The starting design is a nanobody modelled against HicA, a bacterial protein.

HicA sequence: MNSKHRRTLEAIFAKLTSGSLQWSRIEALLIAAGCRVVEGEGSSVTFENGGKRAYFHRPHPGKEALRYRVIAVREFLEQIGVKP

Starting nanobody: EVQLVESGGRLVRTGGSLRLSCAASGLTSSNLVTSWFRQAPGKEREVVADIAWSDGETWHADFVKGRFTISRDNAKNTVYLQMNSLKPEDTAVYYCARGRANAMPEELHWGQGTQVTVSS

Computed backbone of the complex, before any changes:
């Protein structure tokens, strides 16, 4: 993990959930944390790590992740033991 | 147990409007998301919009942005899809589904669907 990944991780776990966090940065962090990426139909993507799976719809390229999706990413990171 | 019942689907003309309802029963938790999906004949099921139960934050797919609006009435445990400026390509079975925001599709609770048909 590099400094950009660590900043993204910190933003995901911030007390106030960010509405400005780019989905592409979240995805890069998930990959750097060891998740496998399984492409689905359309905008669908699944991340897998250690038998744990999480499903998301990618937003349009360049779009921010919605807050409830950032919270869902945080929950998945906790399940796979990744914390700031 | 959680049950989801869609209603409101019918035949409408191009340019028309329609409001779908998704009534839920059973226990709910604060981290649930309710989504509308649709499946046209011969096409894969696709997400249309969703809404977070906790704070009401919404998301709409680009192909319906500005035309469809998801909303909720938490007191009635009901989610709505207001569909305006309908086009023939919006013809599909519309399903509501509920589960955690990161849940695999097979982990969601699904309704039986309601048919929307848009005639030219």
């Amino acid at each position: 993990m590099n400094s950009k990944h660590r900043r993204t991780l910190e933003a995901i776990f911030a007390k106030l959930t960010s509405g400005s966090l780019q989905w592409s940065r979240i995805e890069a962090l998930l990959i750097a944390a060891g998740c496998r990426v399984v492409e689905g139909e359309g905008s669908s993507v699944t991340f897998e790590n250690g038998g744990k799976r999480a499903y998301f719809h990618r937003p349009h390229p360049g779009k921010e992740a919605l807050r409830y999706r950032v919270i869902a990413v945080r929950e998945f990171l906790e399940q796979i033991g990744v914390k700031p | 147990e959680v049950q989801l019942v869609e209603s409101g689907g019918r035949l409408v003309r191009t340019g028309g409007s329609l409001r779908l309802s998704c009534a839920a029963s059973g226990l709910t938790s604060s981290n649930l998301v309710t989504s509308w999906f649709r499946q046209a004949p011969g096409k894969e099921r696709e997400v249309v919009a969703d809404i977070a139960w906790s704070d009401g934050e919404t998301w709409h797919a680009d192909f319906v942005k500005g035309r469809f609006t998801i909303s909720r009435d938490n007191a009635k445990n009901t989610v709505y899809l207001q569909m305006n400026s309908l086009k023939p390509e919006d013809t599909a079975v519309y399903y509501c589904a509920r589960g955690r925001a990161n849940a695999m599709p097979e982990e969601l609770h699904w309704g039986q669907g309601t048919q929307v048909t848009v005639s030219s």

All structures and outcomes here are computed predictions, not measurements. Numbering is sequential along each chain, not by an antibody scheme. Target residues are always identified as such, and the rest belong to the nanobody.

CDR3 lies along a HicA strand, where Asn102 forms a backbone-to-backbone hydrogen bond with target Tyr55. Met104 and Pro105 rest against the same tyrosine, while Arg100 and Glu106 form salt bridges with target Glu75 and Arg53, respectively. Val33 of CDR1 joins Asp50, Ala52 and Glu57 of CDR2 around Tyr68 on a HicA helix. The framework reaches target Glu41, His57 and His60. Each step mutates the best design so far.

What does N31E+A101S, in CDR1 and CDR3, do to the starting design?

The variant is expected to be a weaker binder and is set aside. Asn31 grazes target Glu75, whereas Glu31 has no lasting contact, perhaps because the two acids repel. Ala101 lightly brushes target Tyr55, Tyr68 and Ala72, and Ser101 settles against that Tyr68. Either mutation could be responsible.

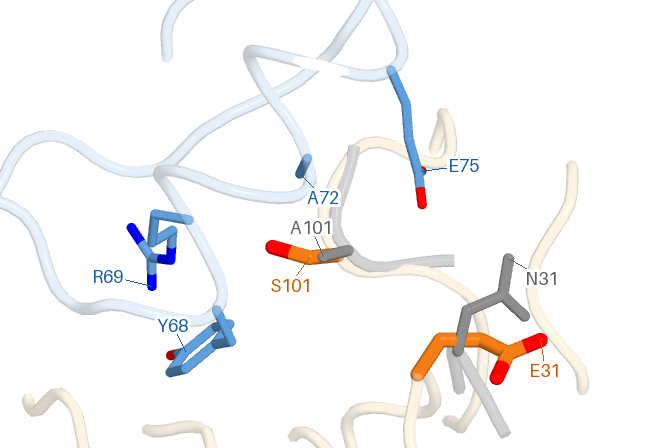
A101S and N31E near target Tyr68, Arg69, Ala72 and Glu75, with old side chains in gray, new ones in orange and target residues in blue. Each close-up shows one of several predicted models, with close polar atoms joined by dashes; the text goes by what most predictions agree on, which may be fewer bonds.

How does the design fare with T58A+N102D, in CDR2 and CDR3?

A far weaker binder is expected, and neither mutation is kept. Thr58 only skims target Leu66, but Asn102 nestles against target Ala54, Phe56 and Ala72 and hydrogen-bonds to the backbone of the last. The variant cannot be placed reliably, so its contacts are unknown. Aspartate plausibly suffers from bringing a charge into this snug site without the amide's hydrogen-bond donor, though T58A may contribute.

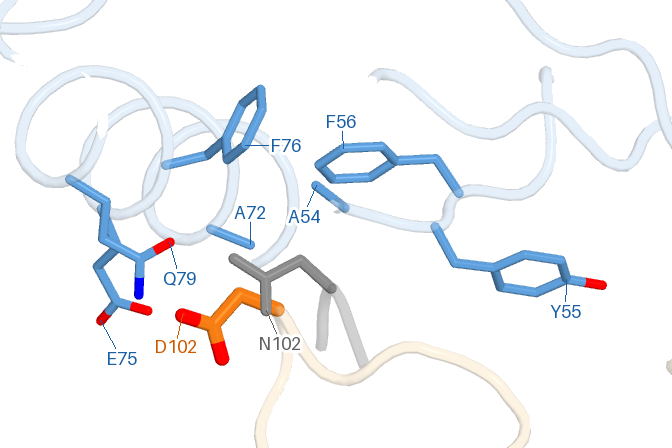
N102D, overlaid on the earlier design's pose, near target Ala54, Tyr55, Phe56 and Ala72.

What follows from E57R+N102P, in the same two loops?

This variant is also expected to be a far weaker binder and is dropped. No dependable pose emerges, so only the old contacts offer clues. Glu57 lies against target Leu66, Arg67 and Tyr68, hydrogen-bonding to the backbone of the latter two, and arginine would put a positive charge beside target Arg67. Proline at 102 lacks both the side-chain amide and the backbone NH, which could disturb pairing with the HicA strand.

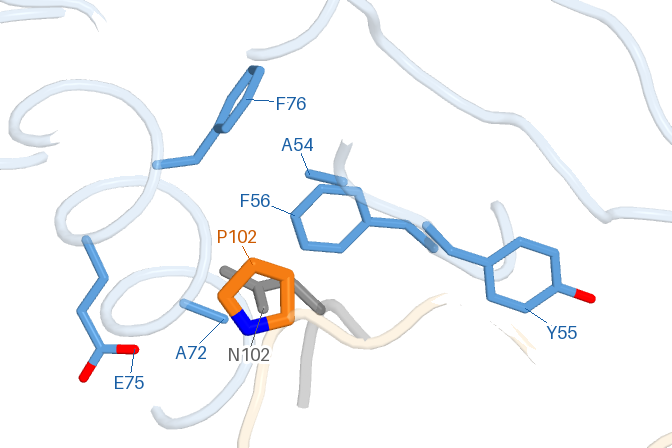
N102P, superimposed on the earlier design's pose, with target Ala54, Tyr55, Phe56 and Ala72.

What is the effect of L108R alone, late in CDR3?

It is expected to give a stronger binder, which becomes the best design so far. Leu108 has no persistent contact with HicA, while Arg108 just reaches target Tyr55. Elsewhere, Asn31 gains a hydrogen bond to target Glu75. So light a touch hardly explains the gain, and the arginine may act indirectly by changing how the loop sits.

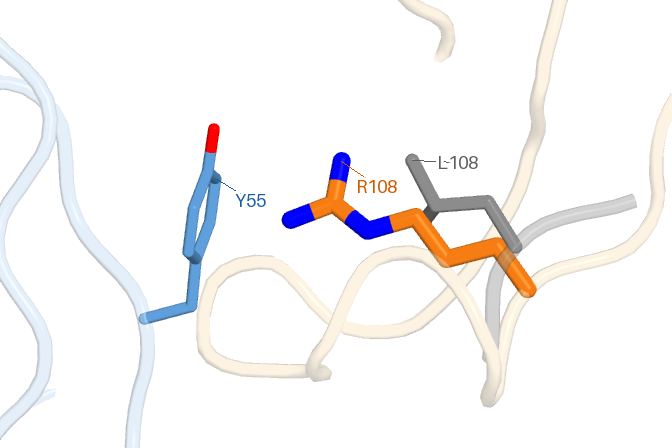
L108R beside target Tyr55.

With Arg108 in place, what does S29G+T58Y do in CDR1 and CDR2?

The result is expected to be a stronger binder, and both mutations carry forward. Position 29 makes no regular contact as serine or glycine, and Tyr58 skims target Leu66 just as threonine did. Asn31 now also leans on target Ile71. Glycine's flexibility might let CDR1 adjust, but the contacts do not show which mutation helps.

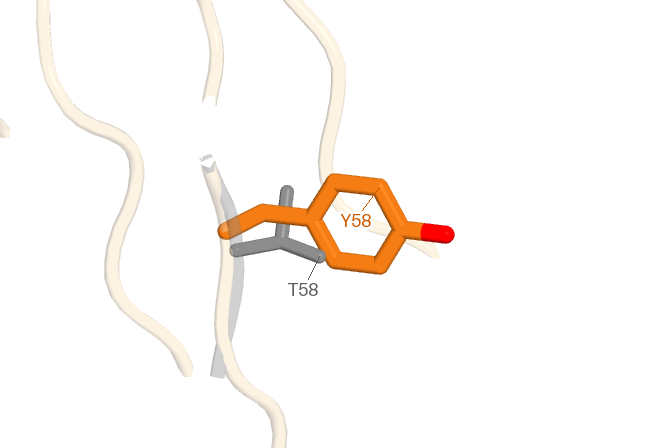
T58Y, with no target residue near enough to be drawn.

How does CDR3 respond to R100Y+P105K?

The pair is expected to make a far weaker binder and is discarded. Arg100 had a salt bridge with target Glu75, and the neutral Tyr100 finds no stable partner. Lys105 still lies against target Tyr55 but lacks the ring with which proline restrains a loop. Asn31 also leaves target Ile71, and Glu107 loses a salt bridge with target Arg53. Lost charge pairing and a looser loop are both plausible causes.

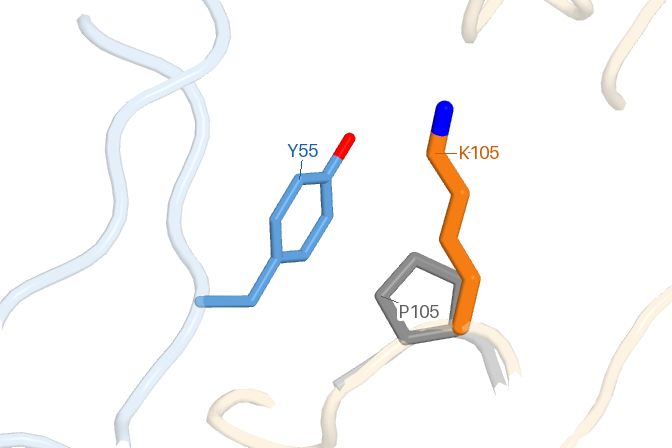
P105K next to target Tyr55.

What happens when CDR2 takes W53D+S54L+W59Q?

A stronger binder is expected, and all three mutations join the best design so far. Position 53 has no settled contact before or after. Leu54, unlike serine, reaches target Arg67 and Tyr68. Trp59 lay against target His57, Leu66 and Arg69, whereas the slimmer Gln59 hydrogen-bonds to target His57, Arg69 and the backbone of target Arg58, suggesting that an amide suits this polar patch. Asp55 gains a salt bridge with target Arg67, while Glu107 loses its bridge with target Arg53. The credit cannot be divided among the three.

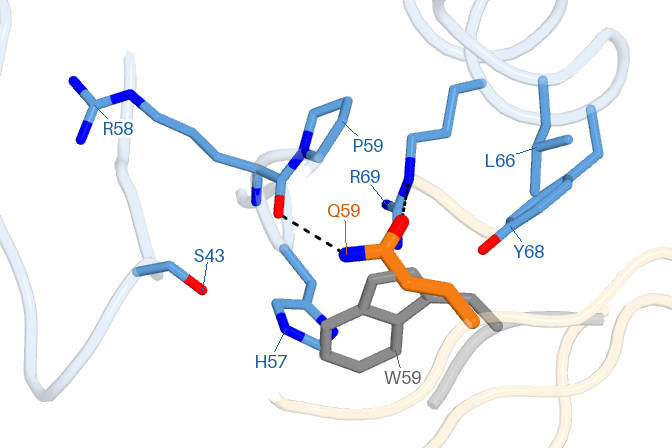
W59Q among target His57, Arg58, Leu66 and Arg69.

Where does N31F+Q59W+N102G, one mutation in each CDR, lead?

It leads to what is expected to be a far weaker binder, so none is retained. Phe31 still touches target Ile71 but lacks the hydrogen bond that Asn31 now makes to the backbone of target Tyr68. Trp59 trades glutamine's hydrogen bonds for its former packing. Gly102 keeps the backbone bond with target Tyr55 but has no side chain to meet target Phe56 and Ala72. Leu54 also loses its contacts, so the cost may be spread across several sites.

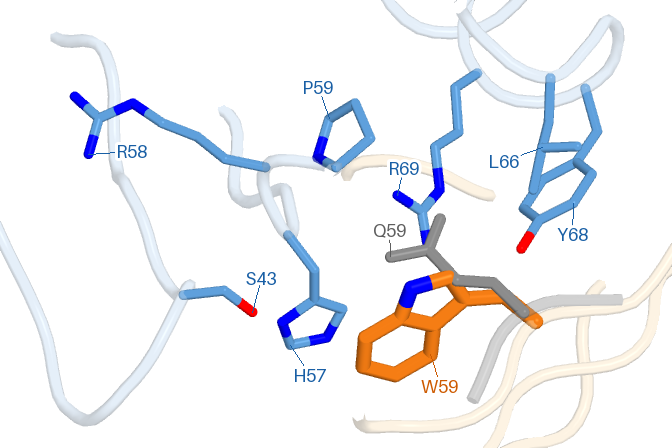
Q59W with target His57, Arg58, Leu66 and Arg69.

What comes of N102T+R108L within CDR3?

This design is expected to be a far weaker binder and is left behind. Thr102 preserves the backbone bond with target Tyr55 and fits against target Ala54, Phe56 and Ala72, but the hydrogen bond to the backbone of target Ala72 is gone. Leu108 gives up the light touch on target Tyr55. Gln59 also parts from target His57, and Ala101 from target Tyr68. Because R108L reverses an earlier gain, threonine cannot take all the blame.

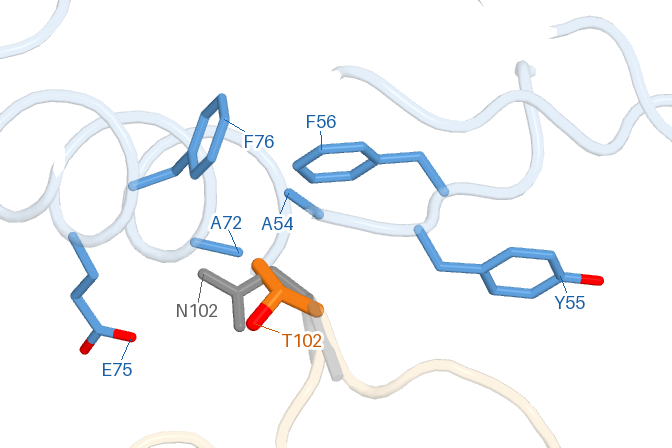
N102T near target Ala54, Tyr55, Phe56 and Ala72.

How does A52K+L54Y+R108L, spanning CDR2 and CDR3, compare with the best design so far?

The expectation is a far weaker binder, and the mutations are not adopted. Lys52 touches target Tyr68 as alanine did, but brings a long, positive side chain toward an arginine-bearing helix. Tyr54 loses leucine's hold on target Arg67 and Tyr68, and Leu108 again falls away from target Tyr55. Any of the three could contribute.

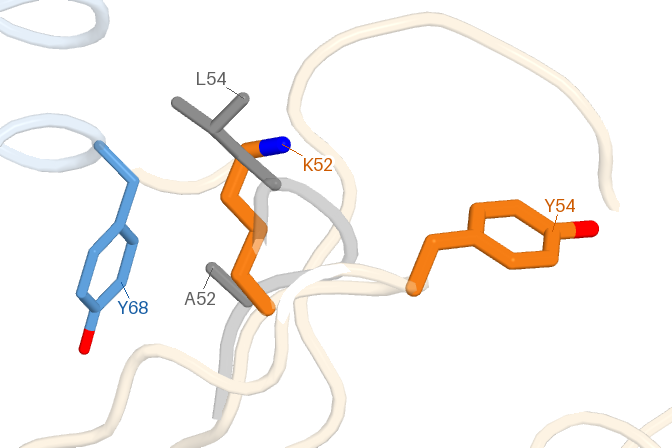
L54Y and A52K near target Tyr68, with the old binder laid onto the new pose.

What does D55Q+E57W+E107Y do, replacing two acids in CDR2 and one in CDR3?

It is expected to produce a far weaker binder and goes no further. Asp55 and Glu57 both form salt bridges with target Arg67, and Glu57 also bonds to the HicA backbone there, while Glu107 has no regular partner. The variant's placement is too uncertain to read new contacts. Removing both acids beside target Arg67 is a likely cause, though it is not tested separately.

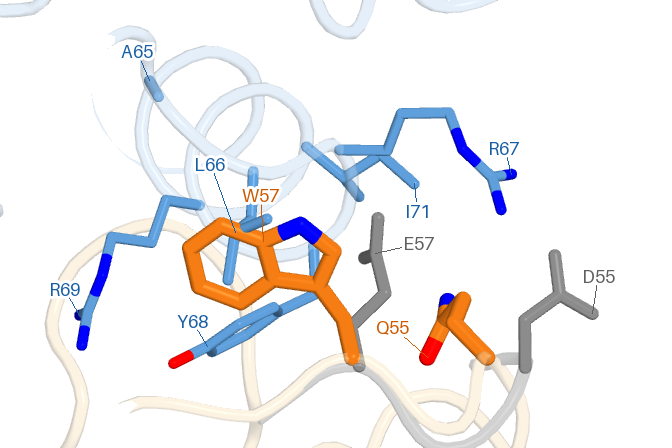
E57W and D55Q, overlaid on the earlier design's pose, near target Leu66, Arg67 and Tyr68.

What about A52S, which adds a hydroxyl in CDR2?

The variant is expected to be about as strong a binder as the best design so far, which keeps Ala52. Serine sits against target Tyr68 just as alanine does, and Met104 picks up a contact with target Ala54. Position 52 appears to accept either small side chain.

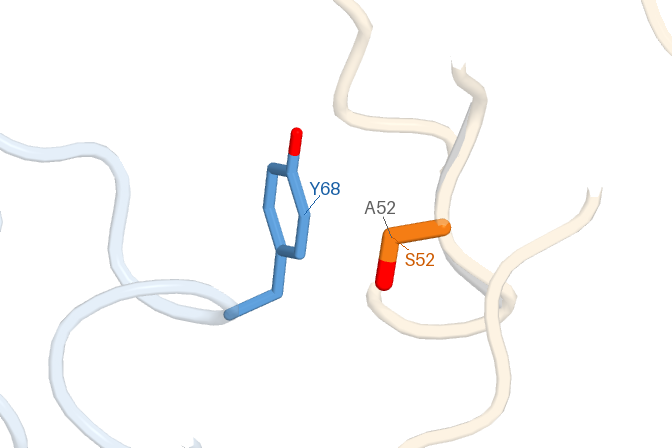
A52S beside target Tyr68.

What is the result of N102L+M104E, where CDR3 meets the HicA strand?

A far weaker binder is expected, so both are dropped. Leu102 keeps the backbone bond with target Tyr55 but touches target Glu75 in place of target Phe56 and Ala72. Met104 spreads across target Thr46, Arg53 and Tyr55, whereas Glu104 meets only the arginine. It forms a salt bridge there, but Glu106 loses its own, so packing seems to be sacrificed merely to exchange one ion pair for another.

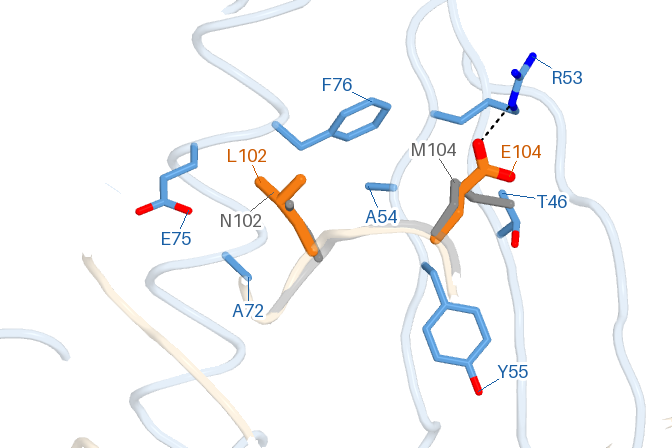
N102L and M104E with target Thr46, Arg53, Tyr55, Ala72 and Glu75.

How does D50Y+A103I, in CDR2 and CDR3, turn out?

The design is expected to be a far weaker binder and is not kept. Asp50 hydrogen-bonds to target His57 in the best design so far. Tyr50 only rests against that histidine, and Gln59 loses its hold on it too. Position 103 grazes target Tyr55 as either alanine or isoleucine. New contacts from Asn31 to target Tyr68 and from Glu107 to target Arg53 apparently do not compensate.

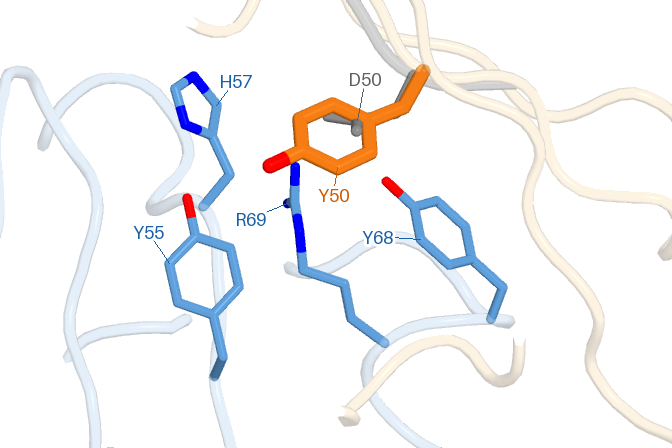
D50Y among target Tyr55, His57, Tyr68 and Arg69.

And what does D50Y do by itself?

Alone it is expected to give a weaker binder, so Asp50 stays. Positions 50 and 59 again lose their hydrogen bonds to target His57, suggesting that the bulky ring disrupts a small polar network. The loss is milder than in the previous step, which implies that A103I adds a cost, at least alongside Tyr50. Its own contacts do not show why.

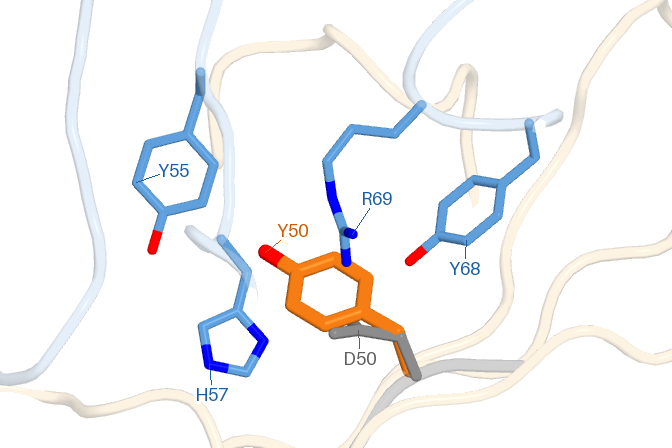
D50Y as a single mutation, near target Tyr55, His57, Tyr68 and Arg69.

What happens with E57L+E107V, in CDR2 and CDR3?

This pair is expected to yield a weaker binder and is set aside. Leu57 still touches target Tyr68 but cannot reproduce glutamate's hydrogen bonds to the HicA backbone or its salt bridge with target Arg67. Leu54 loses its contacts, and Asp50 switches its hydrogen bond from target His57 to target Tyr68. Gln59 gains a bond to the backbone of target His57, and Met104 reaches target Ala54. Since position 107 has no stable contact either way, E57L is the likelier cause.

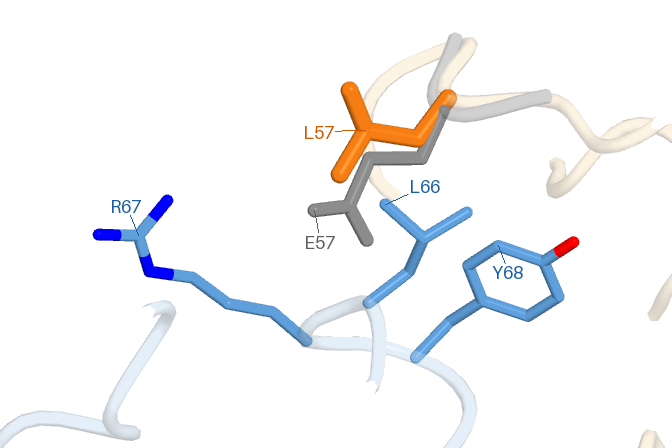
E57L beside target Leu66, Arg67 and Tyr68.

The best design overall carries S29G+W53D+S54L+T58Y+W59Q+L108R. It is expected to be a far stronger binder than the starting nanobody, and its interface is predicted with confidence.

Its sequence: EVQLVESGGRLVRTGGSLRLSCAASGLTGSNLVTSWFRQAPGKEREVVADIADLDGEYQHADFVKGRFTISRDNAKNTVYLQMNSLKPEDTAVYYCARGRANAMPEERHWGQGTQVTVSS

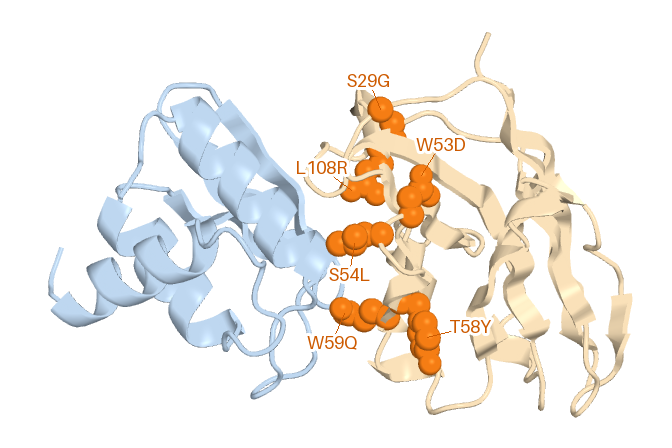
The whole final complex, with HicA in pale blue, the nanobody in pale orange and side chains that differ from the start as orange spheres.

Against HicA, the predictions favor a binder that holds both the strand around target Tyr55 and the helix beginning at target Arg67. On the strand side, they favor asparagine at 102, which combines backbone pairing, close packing and a hydrogen bond to target Ala72. Every variant replacing it is expected to be a far weaker binder, although each also carries other mutations. Nearby, nonpolar Met104 and Pro105 cover target Tyr55, and acidic Glu106 pairs with target Arg53. Arginine is preferred over leucine at 108 despite its slight contact.

On the helix side, the favored design surrounds target Tyr68 with Val33, a small residue at 52, Leu54 and Ala101, and offers acids at 55 and 57 to target Arg67. Around target His57, it uses compact hydrogen-bonding side chains, Asp50 and Gln59.

The predictions argue against tyrosine at 50. Less directly, since these mutations come in combinations, they also disfavor tryptophan at 59, removing the acids facing target Arg67, replacing Arg100 and Pro105 together, and trading the broad packing of Met104 for a charge.